User: The target is a DinB-like domain-containing protein from Planococcus.

Target sequence: MRNEENARIRHTILKKVESYDDQALNEKPSENEWSAMQILDHLHKMEEAITAGVAKTAEKNQRKKAMKKPIQVSVSRKLKVDAPNHTVPEDRFFTLEEMKEKLNDSRNRLYEVYTHADEETLENNSMPHPVFGDVPLVQWFPFIGYHEKRHLAQLEETLSKIDEKKK

Starting minibinder sequence: MSEKEESIEEIKRLAREDGDLDELQALFIEAILESLDDDGAFRRALAEIIERSPPDFDLSPEEFIEDAEREHRNIKRALGR

The predicted pose of the binder on its target:
Amino acid sequence: MRNEENARIRHTILKKVESYDDQALNEKPSENEWSAMQILDHLHKMEEAITAGVAKTAEKNQRKKAMKKPIQVSVSRKLKVDAPNHTVPEDRFFTLEEMKEKLNDSRNRLYEVYTHADEETLENNSMPHPVFGDVPLVQWFPFIGYHEKRHLAQLEETLSKIDEKKK
Amino acid sequence: MSEKEESIEEIKRLAREDGDLDELQALFIEAILESLDDDGAFRRALAEIIERSPPDFDLSPEEFIEDAEREHRNIKRALGR
Repeated sequence: MRNEENARIRHTILKKVESYDDQALNEKPSENEWSAMQILDHLHKMEEAITAGVAKTAEKNQRKKAMKKPIQVSVSRKLKVDAPNHTVPEDRFFTLEEMKEKLNDSRNRLYEVYTHADEETLENNSMPHPVFGDVPLVQWFPFIGYHEKRHLAQLEETLSKIDEKKK
Repeated sequence: MSEKEESIEEIKRLAREDGDLDELQALFIEAILESLDDDGAFRRALAEIIERSPPDFDLSPEEFIEDAEREHRNIKRALGR
């Protein structure tokens, strides 16, 4: 597992937003773009969905083994992938304190699932990704890191647009 | 270099950064990336991979090829191909 890499990426994300007040973080750059807070909510929802899927697949243990996939390419925003419907962020105001708690809770549940799962089970089962097909459960943990790294670039663009609006 | 060529080169660079891949997995990923516009090249690469090291999966060779072709198509679509 790449625990240190995922934690470093999450820390970088939270560091980027800590200097903004809640109003700025909830401001959408335009009607068709997510706010910084909505991006964070999407990260939370994606982590919840992956955690639930991994737990369910490991419990079933149907031995749906698959080859490892090039999940690191998901960092690139040139790879066009729509957010799954159940991970689309809520259209409501969150404080950063609230969102940090949500992100911490989903990360702790992710750690619990991977800590309790048998390594052989994680290697010998898979669940589907819309682009990569069946992805071994061992890869879904680092996938969260790559997914968050992809959205860090989006977050930086969003914050830059918010900064420009204040001029 | 065209925008599509830059996208492919970025994806290839990112794919090669992962040190967790064994030799067979690396060959599989390379086959996908080098044959994005040539389905025949992709099938030939798959045949070579199967010959060198038959997959140790609960998949038949036919199922392995089908899954690999599906991933190839999905990556092409995600890159606008």

All structures and shifts in binding here are predictions, not measurements.

Would A15Y in the binder tighten or loosen its grip on the target?

Expert: Neither, by the prediction. A15, in the binder's first helix, hydrogen-bonds to target Q72 through its backbone. Tyrosine has the same backbone groups, which may be why it is tolerated, but the variant cannot be placed reliably enough to tell. The starting design remains the running best.

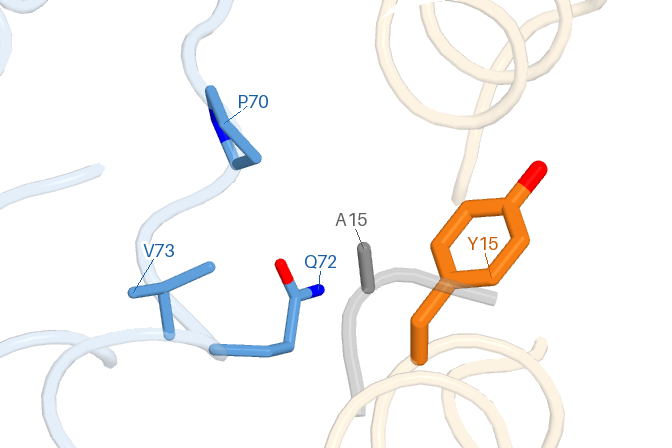
A15Y beside target P70, Q72 and V73, with the old side chain gray, the new one orange and target residues blue. Only one of the repeated predictions is pictured each time, with dashes for its possible hydrogen bonds; a bond that most other predictions lack is treated as absent in the text.

User: What would you expect Q25I to do to the strength of binding, if anything?

Expert: Probably nothing, so it is not kept. Q25, in the binder's second helix, rests against target K68. Isoleucine could plausibly lie along the hydrocarbon part of that lysine too, although its position is uncertain.

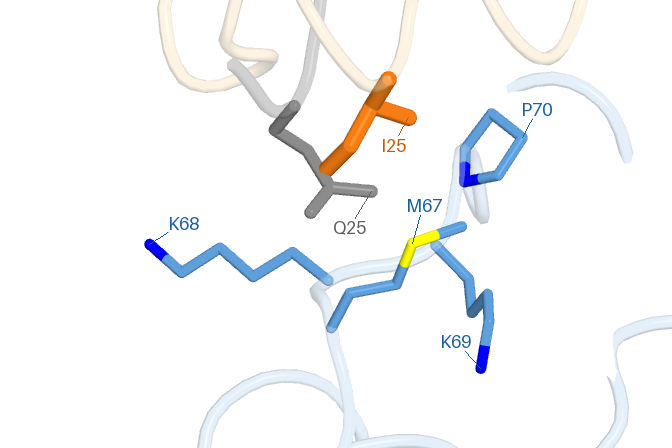
Q25I with target M67, K68, K69 and P70.

User: After A15I, does the binder attach better than before?

Expert: No, it is predicted to attach about as before. The new geometry is unclear, but two different bulky side chains now bring no gain here. That fits a position whose bond to target Q72 comes from the backbone, and alanine stays.

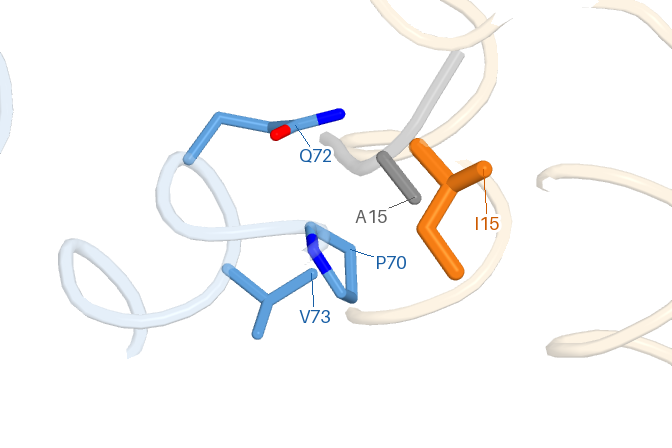
A15I near target P70, Q72 and V73.

User: Would L79Q tighten or loosen the grip?

Expert: Loosen it, the prediction says. Binder L79, near the end of the fourth helix, touches the target's own L79. Glutamine's contacts are unresolved, but a polar amide is presumably a poor substitute in a hydrophobic pairing of two leucines.

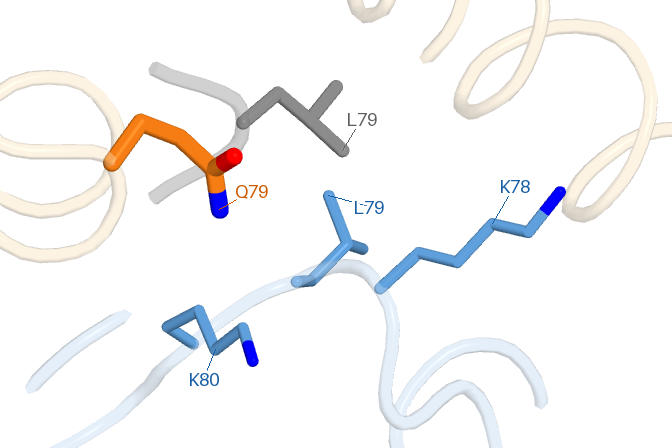
Binder change L79Q with target K78, L79 and K80.

User: What should I11F and N74S together do to binding strength?

Expert: Probably nothing. In the first helix, binder I11 touches target V73, and F11 reaches target L79 as well. In the fourth, N74 lies against target V131, whereas the shorter serine only grazes that loop.

Elsewhere the binder gains contacts with target V75 and K68, while its F57 leaves target K65 and A66 and its E71 leaves target F132. Gains and losses may cancel, and neither change is carried forward.

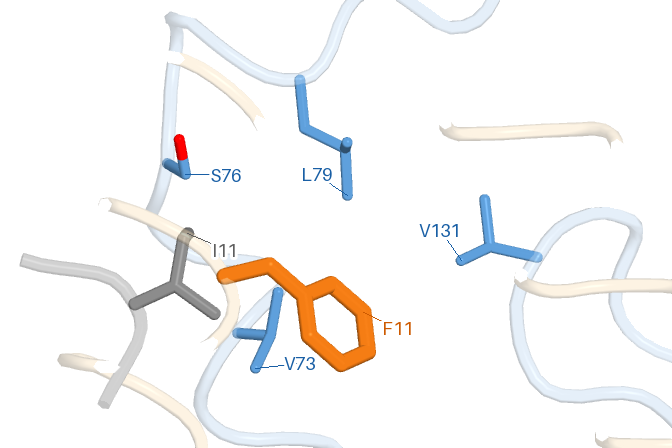
I11F among target V73, S76, L79 and V131.

User: With Q25L and L59Y, does the binder attach better?

Expert: No, it is expected to attach less well. Binder Q25 meets target K68, while L59 sits in a binder loop with no lasting contact. The variant has no dependable bound structure, so the loss cannot be assigned to either change.

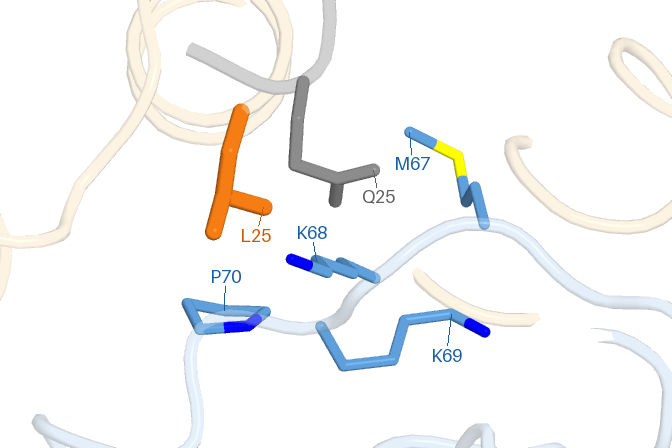
Q25L alongside target residues M67 to P70.

User: Would E10F with D58S tighten or loosen the hold?

Expert: Loosen it, as modelled. E10, in the binder's first helix, hydrogen-bonds to target S76 and forms a salt bridge with target K78, while binder loop residue D58 has no steady partner. Phenylalanine can make neither polar interaction, a plausible cause, though the new arrangement is uncertain and D58S may contribute.

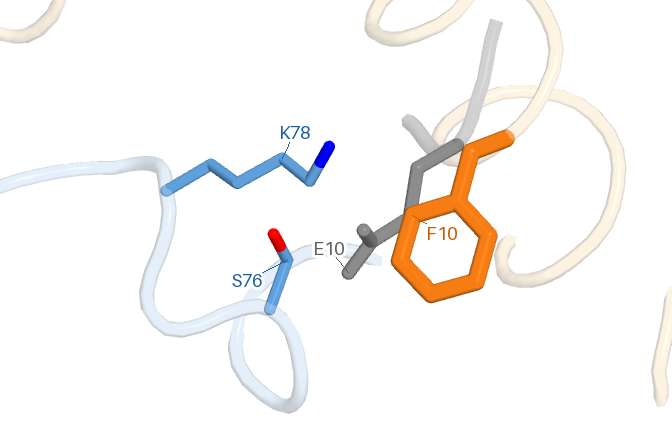
E10F next to target S76 and K78.

User: What effect on binding would you expect from L59F and I75F?

Expert: They probably strengthen it, and this variant becomes the running best. Where binder L59 has no stable contact, F59 lies against target K65, A66 and M67, taking over from binder F57. In the fourth helix, I75 only brushes target L79 and V131, but F75 settles against both, plus target V73 and F132. The larger ring seems to fill a hydrophobic patch that isoleucine hardly reaches.

Salt bridges also appear from binder D58 to target K65 and from binder D67 to target K69. The changes arrive together, so neither gets sole credit.

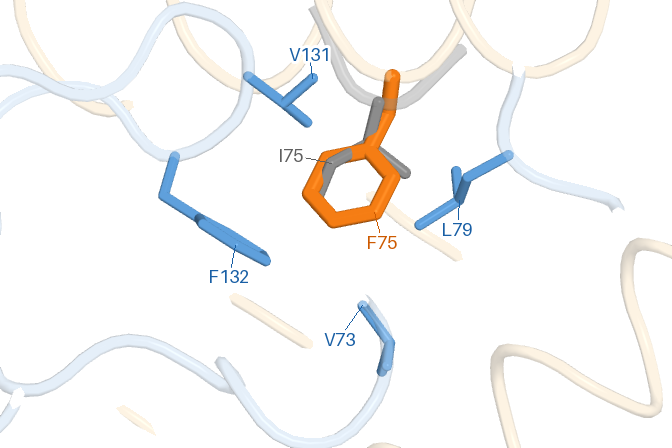
I75F with target V73, L79, V131 and F132.

User: Does adding P54F make the binder attach better?

Expert: No, predicted attachment is far weaker. P54 lies in a binder loop without a steady target contact, and the variant cannot be positioned with confidence, so contacts do not explain this. Proline restricts the backbone and may help shape the loop leading to binder F59.

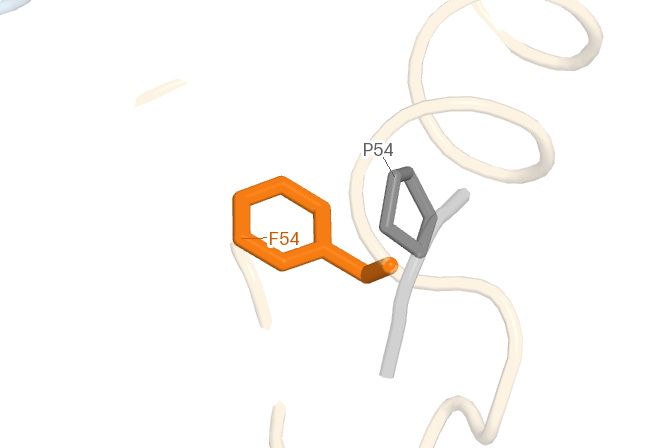
P54F, with no target residue near enough to be drawn.

User: Would L14N and N74L tighten or loosen the grip?

Expert: Loosen it greatly, in the prediction. In the running best, L14 of the first helix contacts target V73 and S76, and its backbone bonds to target Q72. Binder N74 now hydrogen-bonds to the backbone of target P130 and V131. The new contacts are unknown, but the pair makes a hydrophobic side chain polar and removes a hydrogen-bonding amide. Either could be costly.

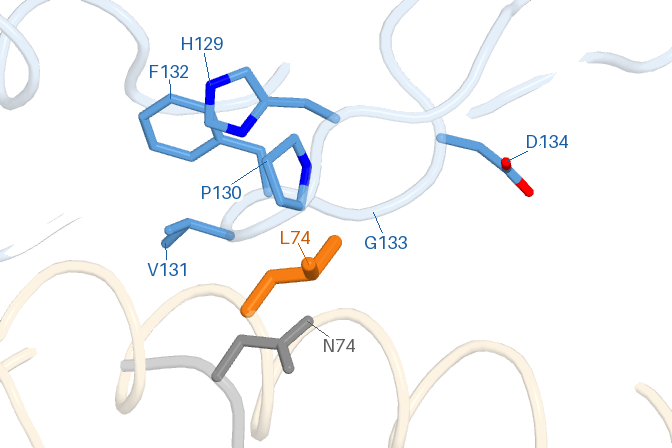
N74L laid onto the earlier design's pose, with target residues H129 to D134.

User: What would you expect L14V alone to do to binding?

Expert: Probably weaken it. Valine is still hydrophobic, but it is shorter and less suited to helices than leucine. It may fail to reach across target V73 and S76, although no trustworthy structure confirms that.

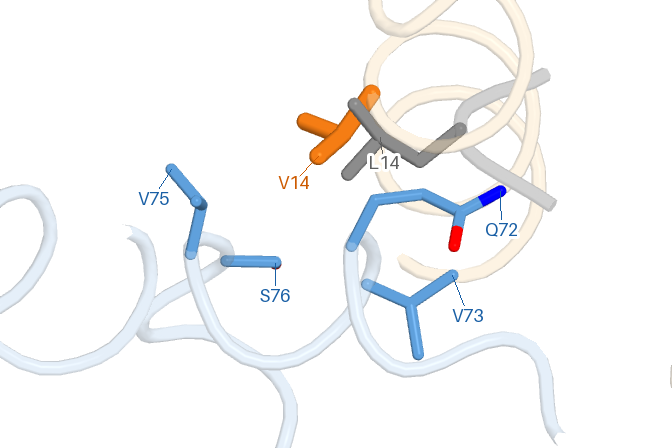
L14V beside target Q72, V73, V75 and S76.

User: After Q25V, does the binder attach better?

Expert: No, it is computed to attach less well. Binder Q25 touches target M67 and K68 in the running best, while V25 holds no steady contact. The binder also shifts, separating its D58 from contact along target K65, its E71 from target F132 and its N74 from packing against target P130. A small change apparently can disturb distant parts of the interface.

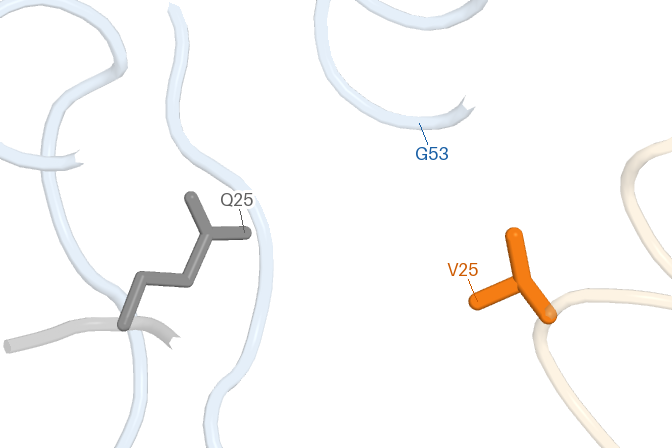
Q25V with target G53, the old binder laid onto the new pose.

User: Would L14A with R16P tighten or loosen the hold?

Expert: Loosen it sharply, according to the prediction. Alanine lacks most of the side chain that binder L14 sets against target V73 and S76. Binder R16 only skims target Q72, but proline there could distort the end of the first helix. Both explanations are inferences, since the changes are paired and the variant's placement is unreliable.

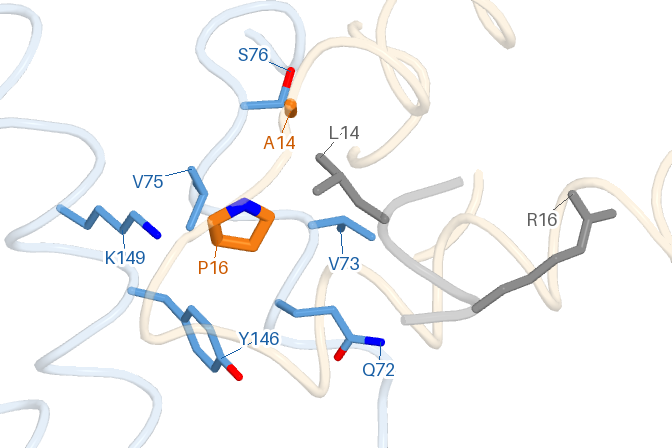
L14A and R16P laid onto the earlier design's pose, near target Q72, V73, S76 and Y146.

User: What should N74A and A78R do to the strength of binding?

Expert: Probably weaken it a great deal. Alanine cannot reproduce the side-chain hydrogen bonds from binder N74 to target P130 and V131. Binder A78, also in the fourth helix, touches target L79 and makes a backbone-to-backbone hydrogen bond with target K80. Arginine might crowd that close approach, but no clear structure emerges and the two effects cannot be separated.

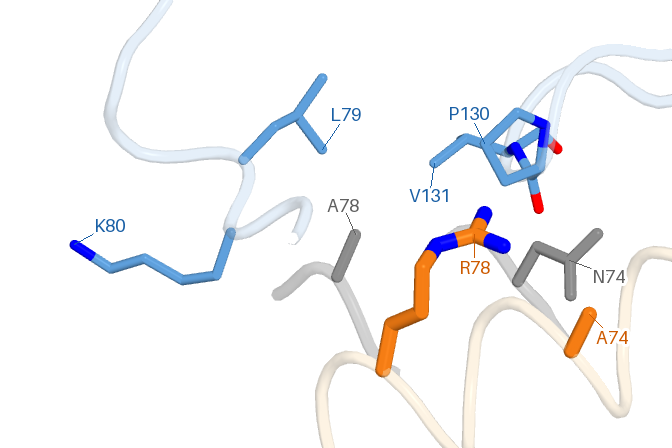
A78R and N74A laid onto the earlier design's pose, with target L79, K80, P130 and V131.

User: Does the binder attach better with S7K?

Expert: No, it is predicted to attach much less well. S7, in the binder's first helix, sits against target K78. Where the new lysine goes is uncertain, but a long, positive side chain beside another lysine suggests repulsion or crowding.

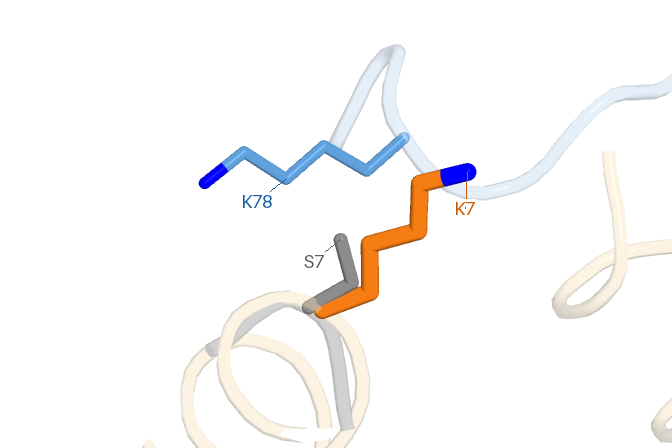
S7K next to target K78.

User: Would Q25K tighten or loosen the grip?

Expert: Loosen it severely, as computed. Binder Q25 contacts target M67 and K68, and target K69 is next along the chain. Added positive charge may be unwelcome there, which would fit lysine faring worse than uncharged valine, though this variant's geometry is unsettled.

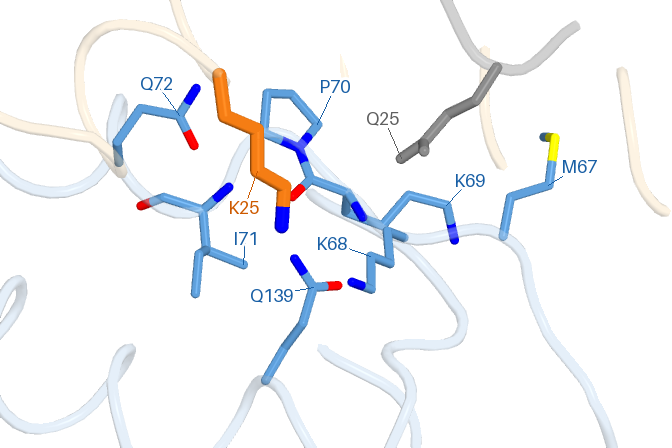
Q25K laid onto the earlier design's pose, with target residues M67 to Q72 and Q139.

User: What would you expect F64I to do to binding?

Expert: Probably strengthen it greatly, making this the running best. In the binder's fourth helix, both F64 and I64 touch target M67. Binder F57 and D67 now meet that methionine too, while Q25 leaves it. Binder E10 gains contact with target S76, and binder D67 no longer sits close to the like-charged target D134. The smaller side chain may let its neighbors settle more comfortably around the methionine.

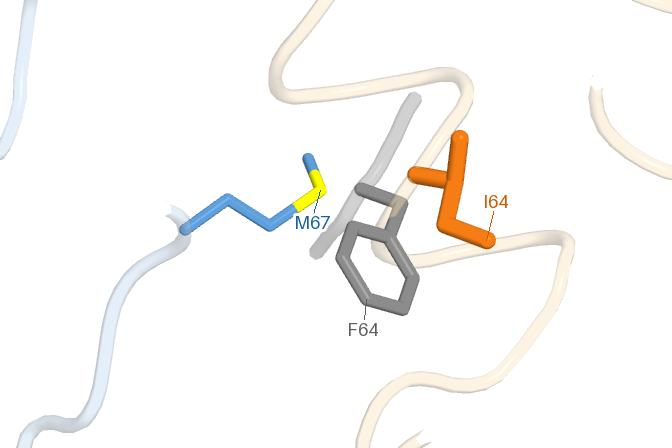
F64I against target M67.

User: After I29L, does the binder attach better than before?

Expert: Yes, it is predicted to attach better, and the change is kept. Either side chain, in the binder's second helix, rests on target P70. Binder I11 gains target L79 and binder L14 gains target V75, while binder F57 loses target M67. Leucine's different branching and greater preference for helices may improve how the binder seats itself.

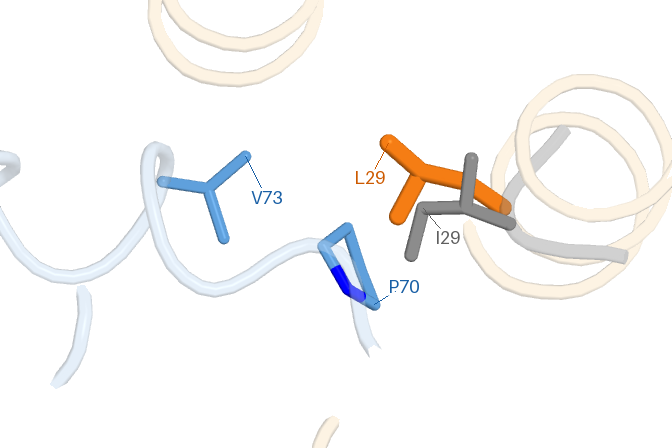
I29L with target P70 and V73.

User: Which design is best overall, and what does this target want from a binder?

Expert: The best carries L59F, I75F, F64I and I29L, and its predicted binding is far better than that of the starting design.

Final sequence: MSEKEESIEEIKRLAREDGDLDELQALFLEAILESLDDDGAFRRALAEIIERSPPDFDFSPEEIIEDAEREHRNFKRALGR

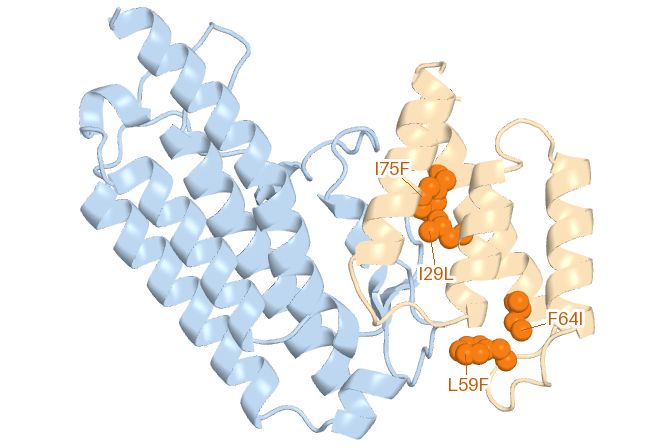
The final complex, with the target pale blue, the binder pale orange and side chains that differ from the start as orange spheres.

The predictions favor well-fitted hydrophobic side chains on two target surfaces. Along target K65 to P70, they favor an aromatic ring at binder position 59, isoleucine over phenylalanine at 64, and leucine at 29. Around target V73, L79, V131 and F132, they favor binder F75, supported by I11, a full-length L14, a small A78 and L79. The evidence for F59 and F75 is joint.

Polar contacts complete the modelled interface. Binder E10 hydrogen-bonds to target S76, binder D18 to target Y146, and binder N74 to the backbone of target P130 and V131. The binder's D58, D67 and R70 form salt bridges with target K65, K69 and D134, respectively.

On the binder, the predictions disfavor lysine at 7 or 25, valine at 25, a shorter side chain at 14, glutamine at 79 and phenylalanine in place of P54. Extra bulk at 15 brings no expected gain.